# Side-chain requirements of a nanobody interface with a DUF4432 protein

## The target and its site

The target was a DUF4432 domain-containing protein from Gammaproteobacteria, and the sequence used may represent a single domain of it. The binder was a nanobody (VHH), modelled against a site made up of loops, strands and a little helix.

Target sequence: MSPVATASALHDVLTNHADYPHDYQIIYHSNFGKPILEEGARFLAPISSISPFNDYAKAGLKTWQTYAGPTKGFDEMVFNIQPLADDNHQTLAAVVNKAGDKGASIQFDTRQLPVLTLWKNTDTEKQGYVTGIEPGTSYAYPVTIEREQKRVKQLQPGASTQFDLTYTLLHSSEQVADVEKKIAAIQGDTKVTEDETPIAKE

Starting nanobody: QVQLVESGGGLVQAGGSLRLSCAASGSPVSKLYVGWYRQAPGKQRDFLAVIYKAGSLDYADSVKGRFTISRDNAKNTAYLQMNSLKVEDTAVYYCAAAYSLRLPTEYWGQGTQVTVSS

Predicted complex (target, then binder):
Amino acid sequence: MSPVATASALHDVLTNHADYPHDYQIIYHSNFGKPILEEGARFLAPISSISPFNDYAKAGLKTWQTYAGPTKGFDEMVFNIQPLADDNHQTLAAVVNKAGDKGASIQFDTRQLPVLTLWKNTDTEKQGYVTGIEPGTSYAYPVTIEREQKRVKQLQPGASTQFDLTYTLLHSSEQVADVEKKIAAIQGDTKVTEDETPIAKE
Amino acid sequence: QVQLVESGGGLVQAGGSLRLSCAASGSPVSKLYVGWYRQAPGKQRDFLAVIYKAGSLDYADSVKGRFTISRDNAKNTAYLQMNSLKVEDTAVYYCAAAYSLRLPTEYWGQGTQVTVSS
Repeated sequence: MSPVATASALHDVLTNHADYPHDYQIIYHSNFGKPILEEGARFLAPISSISPFNDYAKAGLKTWQTYAGPTKGFDEMVFNIQPLADDNHQTLAAVVNKAGDKGASIQFDTRQLPVLTLWKNTDTEKQGYVTGIEPGTSYAYPVTIEREQKRVKQLQPGASTQFDLTYTLLHSSEQVADVEKKIAAIQGDTKVTEDETPIAKE
Repeated sequence: QVQLVESGGGLVQAGGSLRLSCAASGSPVSKLYVGWYRQAPGKQRDFLAVIYKAGSLDYADSVKGRFTISRDNAKNTAYLQMNSLKVEDTAVYYCAAAYSLRLPTEYWGQGTQVTVSS
């Protein structure tokens, strides 16, 4: 048997049963904590761009790839990400520990979930030391902003759409290295754009 | 479950000051991101200020230096101190709250009218 990490597949279907078109949005709040999350843990994903959700998150932009240890009085920082994908529109994001021998990854389809929200809540352990790796159809702005930015999708009467995600627990340095290699292959020569201006204010 | 009630609006002359209050119930205000918004007739609702759970603050450029957001955890209330008011500040003012930045703002107060006369 292959020494594949523990994996779980999620398949969601959304159907418009009404007689009129309806808007939809979804964000998958996938949260990860200890023992993966620690000072020096890393966020990994093939991305074309990243920007802070608001002015507050600007201070964390240049260090988006790494996590601080538990920090008293930390307010969450949120980043908007445009992920890159392979020729089959598949991508993945991961969090790995400092040593690179534990982690978790999320594989998803960018046709279904074209954006990624990175949520960092490196508060104290009692208050919540956790990160979110959050594929979605839209960012977490109010719907009016997301509609203006053309990220609100619509289903016609009787139509369906689906969301496919695979969550994988990584428990060896070999498994982490395999994820790093996949991400590097998708990233290729594309440079990451760190845009200090929030996509929208609110 | 969370409820927000604004008060302190009214009529004030240009150059004057008002303090708006946002009384919260159903959750300690210290667990919420609390913001202030306004909507003038015929215009969209505008962001003004937010106080973060740990006490950090952000302001819209249009009010920076004139408006101050604060909170009193013991009274479970957030405030908007508005100084050097202008006629263009005339609007209905709303407080709003959420438990997390990655969630849409879920809880809104009923609004309080502020009218600035010249």

Both chains are numbered sequentially, without an antibody scheme. On the target, the site included a loop from Gly73 to the acidic Asp75 and Glu76, followed by Val78, and a stretch from Phe53 to Tyr56. It also took in the strand residues Asn31, Trp119, Asn121 and Glu134, the loop residues His29, Ala140 and Pro142, and the C-terminal Lys201 and Glu202.

Nothing was tested at the bench: all structures and effects on binding were a model's predictions. At each step, a script made replacements in the current lead, the best design to that point, and the variant was compared with it.

## CDR2 and CDR3 at the acidic loop

Step 1, Y52R+L101P, made predicted binding stronger. In CDR2, Tyr52 had hydrogen-bonded to target Asn54 and rested against Tyr56 and Asp75, whereas arginine kept only the Tyr56 contact. In CDR3, proline stayed against target Glu76 but lost leucine's contact with Val78 and its backbone hydrogen bond to Glu76, as expected of a residue with no amide hydrogen. Elsewhere, binder Ser56 gained a hydrogen bond to target Asp75 and binder Arg102 reached target Val78, while binder Tyr33 lost a hydrogen bond to Glu76. This mixed exchange did not clearly explain the improvement. Both replacements were carried forward.

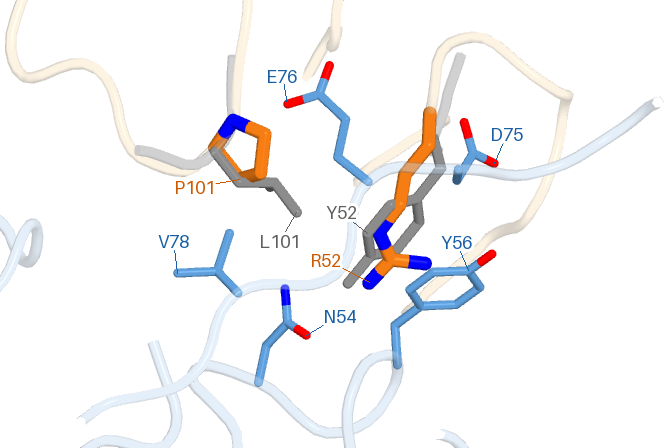
Y52R+L101P beside target Asn54, Tyr56, Asp75, Glu76 and Val78, with old side chains in gray, new ones in orange and target residues in blue. These views use one predicted model apiece and draw its polar contacts as dashes; some don't hold up in repeat predictions, and the text doesn't count them.

With K53R+A98R in step 2, predicted binding was stronger again. Binder Arg53 preserved the lysine's salt bridge to target Glu76 and its backbone hydrogen bond to Asp75. Binder Arg98 bonded to the backbone of target Ala140, where alanine had made no lasting contact. Target Glu202 also gained a salt bridge from binder Arg52 and a contact from Val50. Added positive charge plausibly suited this acidic site, although the two effects could not be separated. The variant became the current lead.

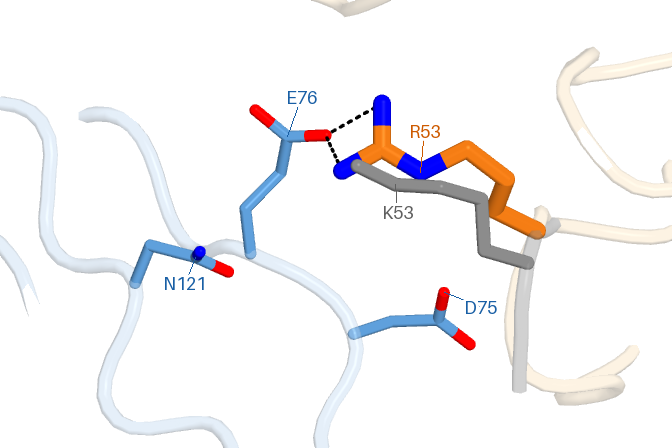
K53R with target Asp75, Glu76 and Asn121.

Step 3 introduced V50I+A54D, and predicted binding was far weaker. Binder Val50 had touched target Glu202, while binder Ala54 had lain against target Gly73 and Asp75, bonding to the latter through its backbone. The variant could not be placed reliably, so its contacts were unknown. Repulsion between the new aspartate and target Asp75 was a reasonable explanation, but the bulkier isoleucine may also have contributed. Neither was kept.

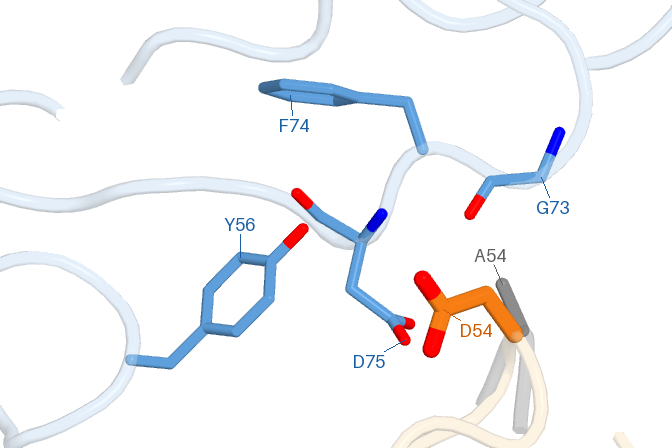
A54D, overlaid on the earlier design's pose, with target Tyr56, Gly73, Phe74 and Asp75.

## The edges of the interface

In step 4, P104N left predicted binding essentially unchanged. The CDR3 proline had only grazed target Ala140, Tyr141 and Pro142, and asparagine settled against Ala140 without forming a hydrogen bond. This peripheral contact appeared to add little, and proline stayed.

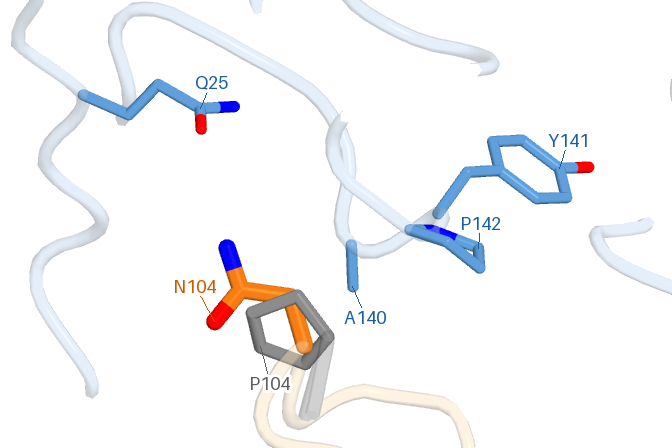
P104N with target Gln25, Ala140, Tyr141 and Pro142.

Step 5, G55Y, weakened predicted binding. Like the glycine, the tyrosine made only glancing contact with target Asp75, and binder Tyr37 even gained contacts with target Glu202. The contacts therefore did not account for the loss. Glycine permits backbone angles that other residues adopt poorly, and the CDR2 turn may have needed that freedom. The current lead was retained.

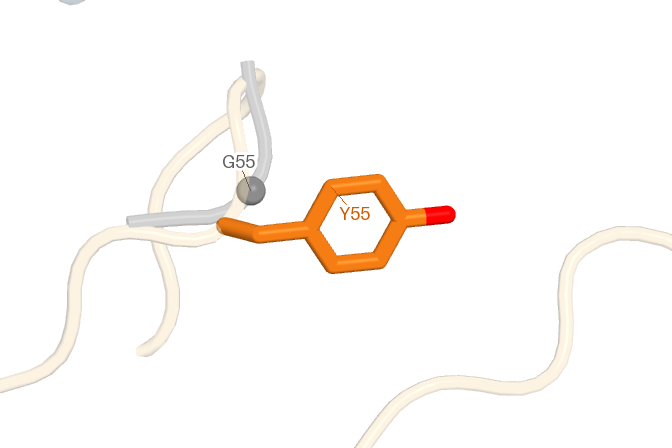
G55Y, with no target residue near enough to be drawn.

## The strand surface and the Tyr56 side of the target

Step 6 combined R102N+L103F, with no appreciable change in predicted binding. Binder Arg102 had lain against target His29 and Trp119, hydrogen-bonded to Asn31 and formed a salt bridge with Glu134. Asparagine kept the Trp119 contact and hydrogen-bonded to Glu134, while binder Phe103 leaned on target His29, which leucine had only brushed. The pair may thus have shared out the arginine's role, but it was not adopted.

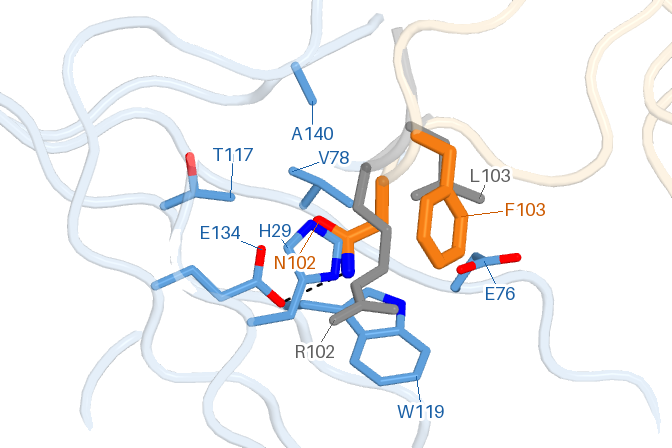
R102N+L103F among target residues including His29, Trp119, Glu134 and Ala140.

After the reversion R52Y in step 7, predicted binding was about the same. Tyrosine gave up the salt bridge to target Glu202 but still lay against Tyr56 and Asp75, adding a hydrogen bond to target Asn54 and contact with Glu76. Binder Tyr33 meanwhile switched from target Glu76 to Asn54 and Glu202. The flat ends of arginine and tyrosine apparently served this surface comparably. Arg52 remained in the current lead.

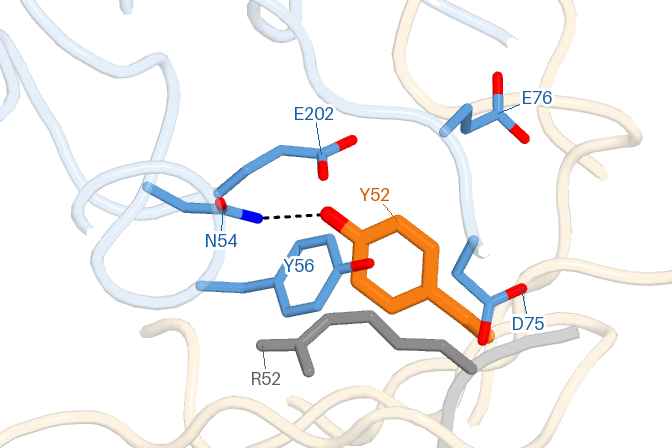
R52Y with target Asn54, Tyr56, Asp75, Glu76 and Glu202.

Step 8, S56Y+R102Y, gave much weaker predicted binding. Binder Ser56 had touched target Tyr56 and held Asp75 through both backbone and side chain, and binder Arg102 had paired with target Glu134. No trustworthy arrangement of the new complex emerged. Either ring could have crowded its surroundings or disrupted those polar bonds, and both replacements were discarded.

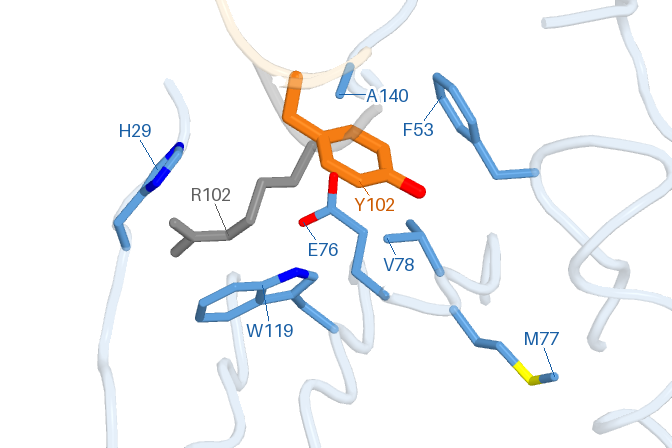
R102Y among target residues including His29, Phe53, Glu76, Val78 and Trp119.

D58E+R102T followed in step 9 and greatly weakened predicted binding. Binder Asp58 had scarcely reached target Asp55 and Tyr56, but the longer glutamate pressed against Asp55, placing its charge near both that acid and target Glu202. Binder Thr102 touched target Val78 and Ala140 in place of the arginine's partners His29, Asn31, Trp119 and Glu134. Binder Phe47 and Val50 also lost contact with the target's C-terminus. Repulsion and the missing salt bridge were both plausible causes, and the variant was set aside.

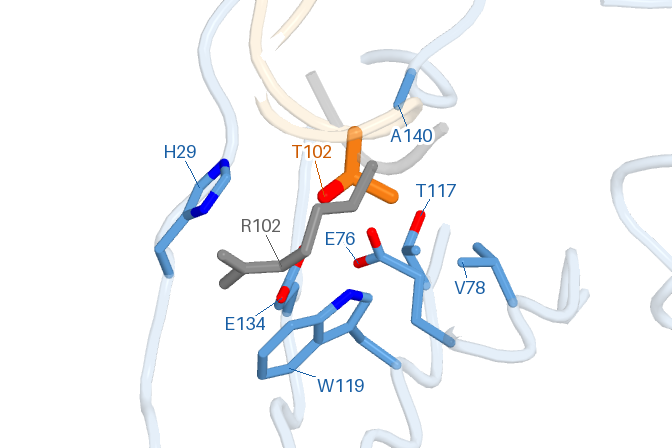
R102T among target residues including His29, Val78, Trp119, Glu134 and Ala140.

## Around target Glu76

In step 10, the CDR1 replacement Y33V strengthened predicted binding. Tyrosine had lain against target Glu76 and hydrogen-bonded to it, whereas valine hardly reached Glu76 or Glu202. Binder Gly55 gained a backbone hydrogen bond to target Asp75, and binder Arg102 traded side-chain contacts with target His29 and Asn31 for closer ones with Val78 and Glu134. Removing the large ring may have let the neighbouring loops settle more favorably, even at the cost of a hydrogen bond. Val33 was carried forward.

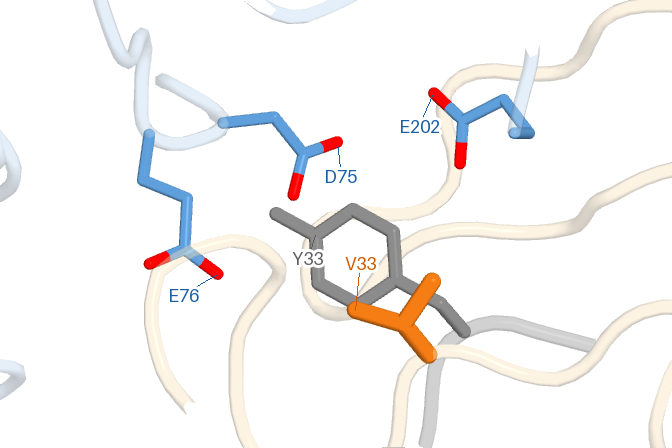
Y33V with target Asp75, Glu76 and Glu202.

Step 11 was P101I, for which predicted binding was stronger. Isoleucine kept proline's contacts with target Phe53, Glu76 and Val78 and restored the backbone hydrogen bond to Glu76. Binder Arg53 and Arg102 gained hydrogen bonds to target Asn121 and Asn31, respectively, although binder Arg98 lost its bond to target Ala140 and binder Glu106 left Pro142. The benefit probably came from combining hydrophobic fit with the backbone bond, since the original leucine had made that bond without engaging Phe53. This variant became the current lead.

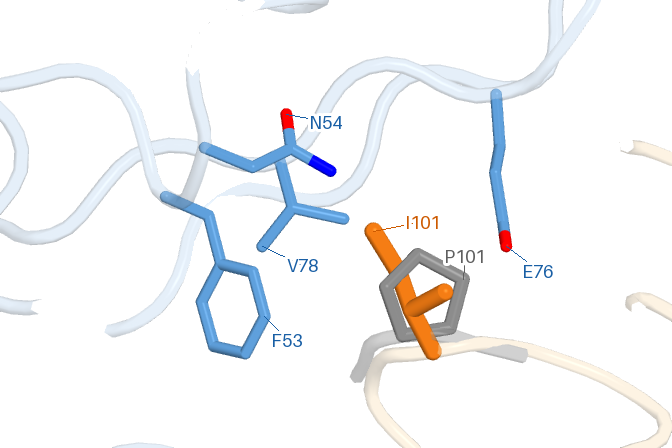
P101I with target Phe53, Asn54, Glu76 and Val78.

## Around target His29 and Glu134

L103E, in step 12, made little difference to predicted binding. Leucine had by now come to rest against target His29, while glutamate only skimmed His29 and Ala140. Binder Arg102 gained a hydrogen bond to His29, which may have offset a small loss. Leucine was kept.

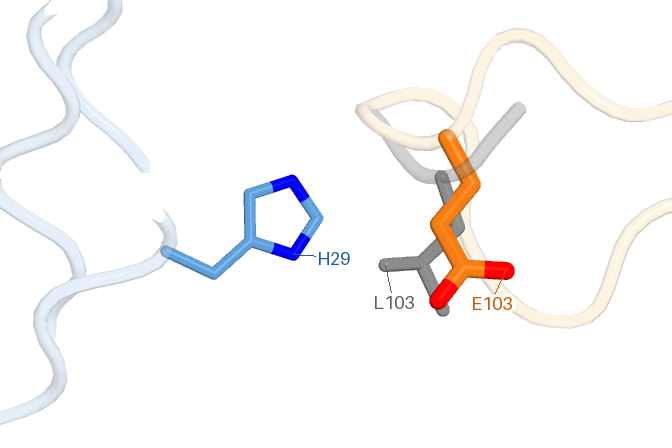
L103E with target His29.

In step 13, R102W left predicted binding far weaker. Tryptophan still lay against target His29 and Trp119, but lost the Glu134 salt bridge, the hydrogen bonds to Asn31 and His29, and the Val78 contact. Binder Leu103 also came away from His29. This single replacement suggested that aromatic bulk could not substitute for the arginine's polar interactions, and it was not retained.

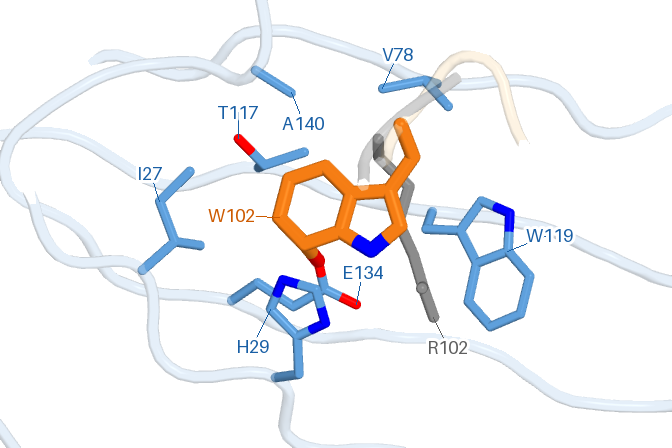
R102W among target residues including His29, Val78, Trp119 and Glu134.

Step 14 paired A54K+R102N, and predicted binding was weaker. Binder Lys54 kept the alanine's contacts, adding target Phe74 and a salt bridge to Asp123, but binder Arg52 and Gly55 lost their hold on target Asp75. Binder Asn102 again touched target Trp119 and hydrogen-bonded to Glu134, without the arginine's wider network. Unlike in step 6, no Phe103 was present to compensate, though the lysine or the altered background could equally have mattered. The current lead stood.

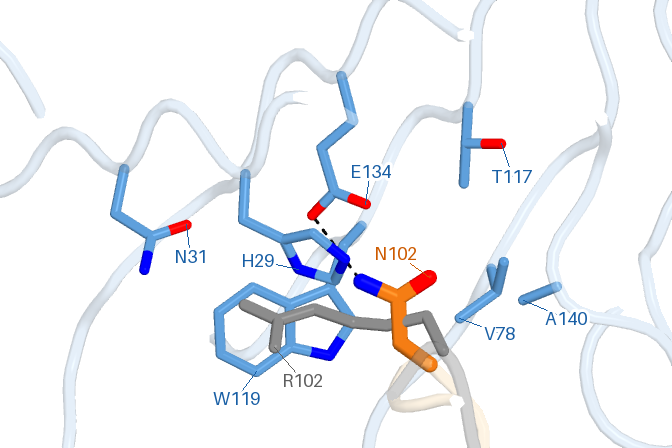
R102N among target residues including His29, Asn31, Trp119 and Glu134.

## The CDR2 and CDR3 contact faces

With R52K in step 15, predicted binding became much weaker. Although it kept the charge, lysine lost the salt bridge to target Glu202 and the close fit against Tyr56 and Asp75, merely brushing Asn54 and Asp75. The backbone bonds from binder Arg53 and Gly55 to target Asp75 disappeared too. Since tyrosine had been tolerated here in an earlier lead, a broad, planar group seemed more important than charge. Arginine was retained.

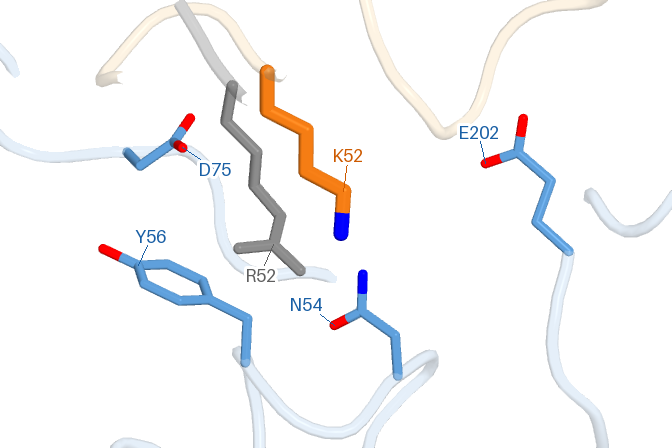
R52K with target Asn54, Tyr56, Asp75 and Glu202.

Step 16, I101A+R102L, sharply weakened predicted binding. Alanine kept the contact with target Phe53 and the backbone bond to Glu76, but no longer filled the space against Glu76 and Val78. Leucine touched target Val78, Trp119 and Glu134 while making none of the arginine's polar bonds. Either loss could have contributed, and neither replacement was adopted.

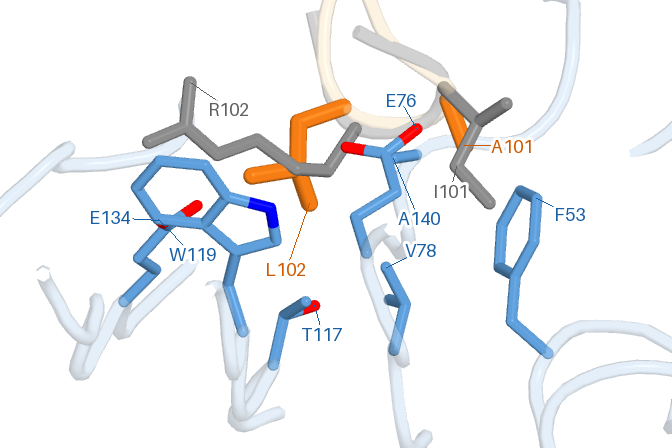
I101A+R102L among target residues including Phe53, Glu76, Val78, Trp119 and Glu134.

## The interface as a whole

The best design was the one from step 11, carrying Y33V+Y52R+K53R+A98R+L101I relative to the start. Its predicted binding was far stronger than that of the starting nanobody, and its interface was modelled with confidence.

Final nanobody: QVQLVESGGGLVQAGGSLRLSCAASGSPVSKLVVGWYRQAPGKQRDFLAVIRRAGSLDYADSVKGRFTISRDNAKNTAYLQMNSLKVEDTAVYYCAARYSIRLPTEYWGQGTQVTVSS

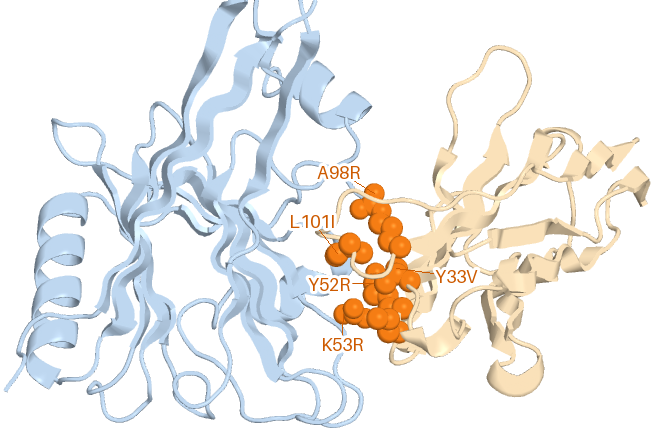
The final complex, with the target in pale blue, the binder in pale orange and side chains that differ from the start as orange spheres.

The predictions favored a binder that held the target's Asp75 and Glu76 loop with both CDR2 and CDR3. In CDR2, this meant arginine or tyrosine at position 52, lying against target Tyr56 and Asp75, and a basic residue at 53, paired with target Glu76. The small binder residues Ala54, Gly55 and Ser56 presented their backbone to Asp75. In CDR3, the preference was for isoleucine at 101, against target Phe53 and Val78, and for a residue at 102 able to touch Trp119 while bonding to Glu134, most dependably arginine. Valine was preferred to tyrosine at binder position 33, while 103 and 104 appeared tolerant.

The replacements predicted to weaken binding on their own were lysine at binder position 52, tyrosine at 55 and tryptophan at 102. Paired replacements argued, less conclusively, against placing acidic side chains closer to target Asp55, Asp75 or Glu202, enlarging the CDR2 turn, shrinking binder residue 101, or leaving target Glu134 without a polar partner.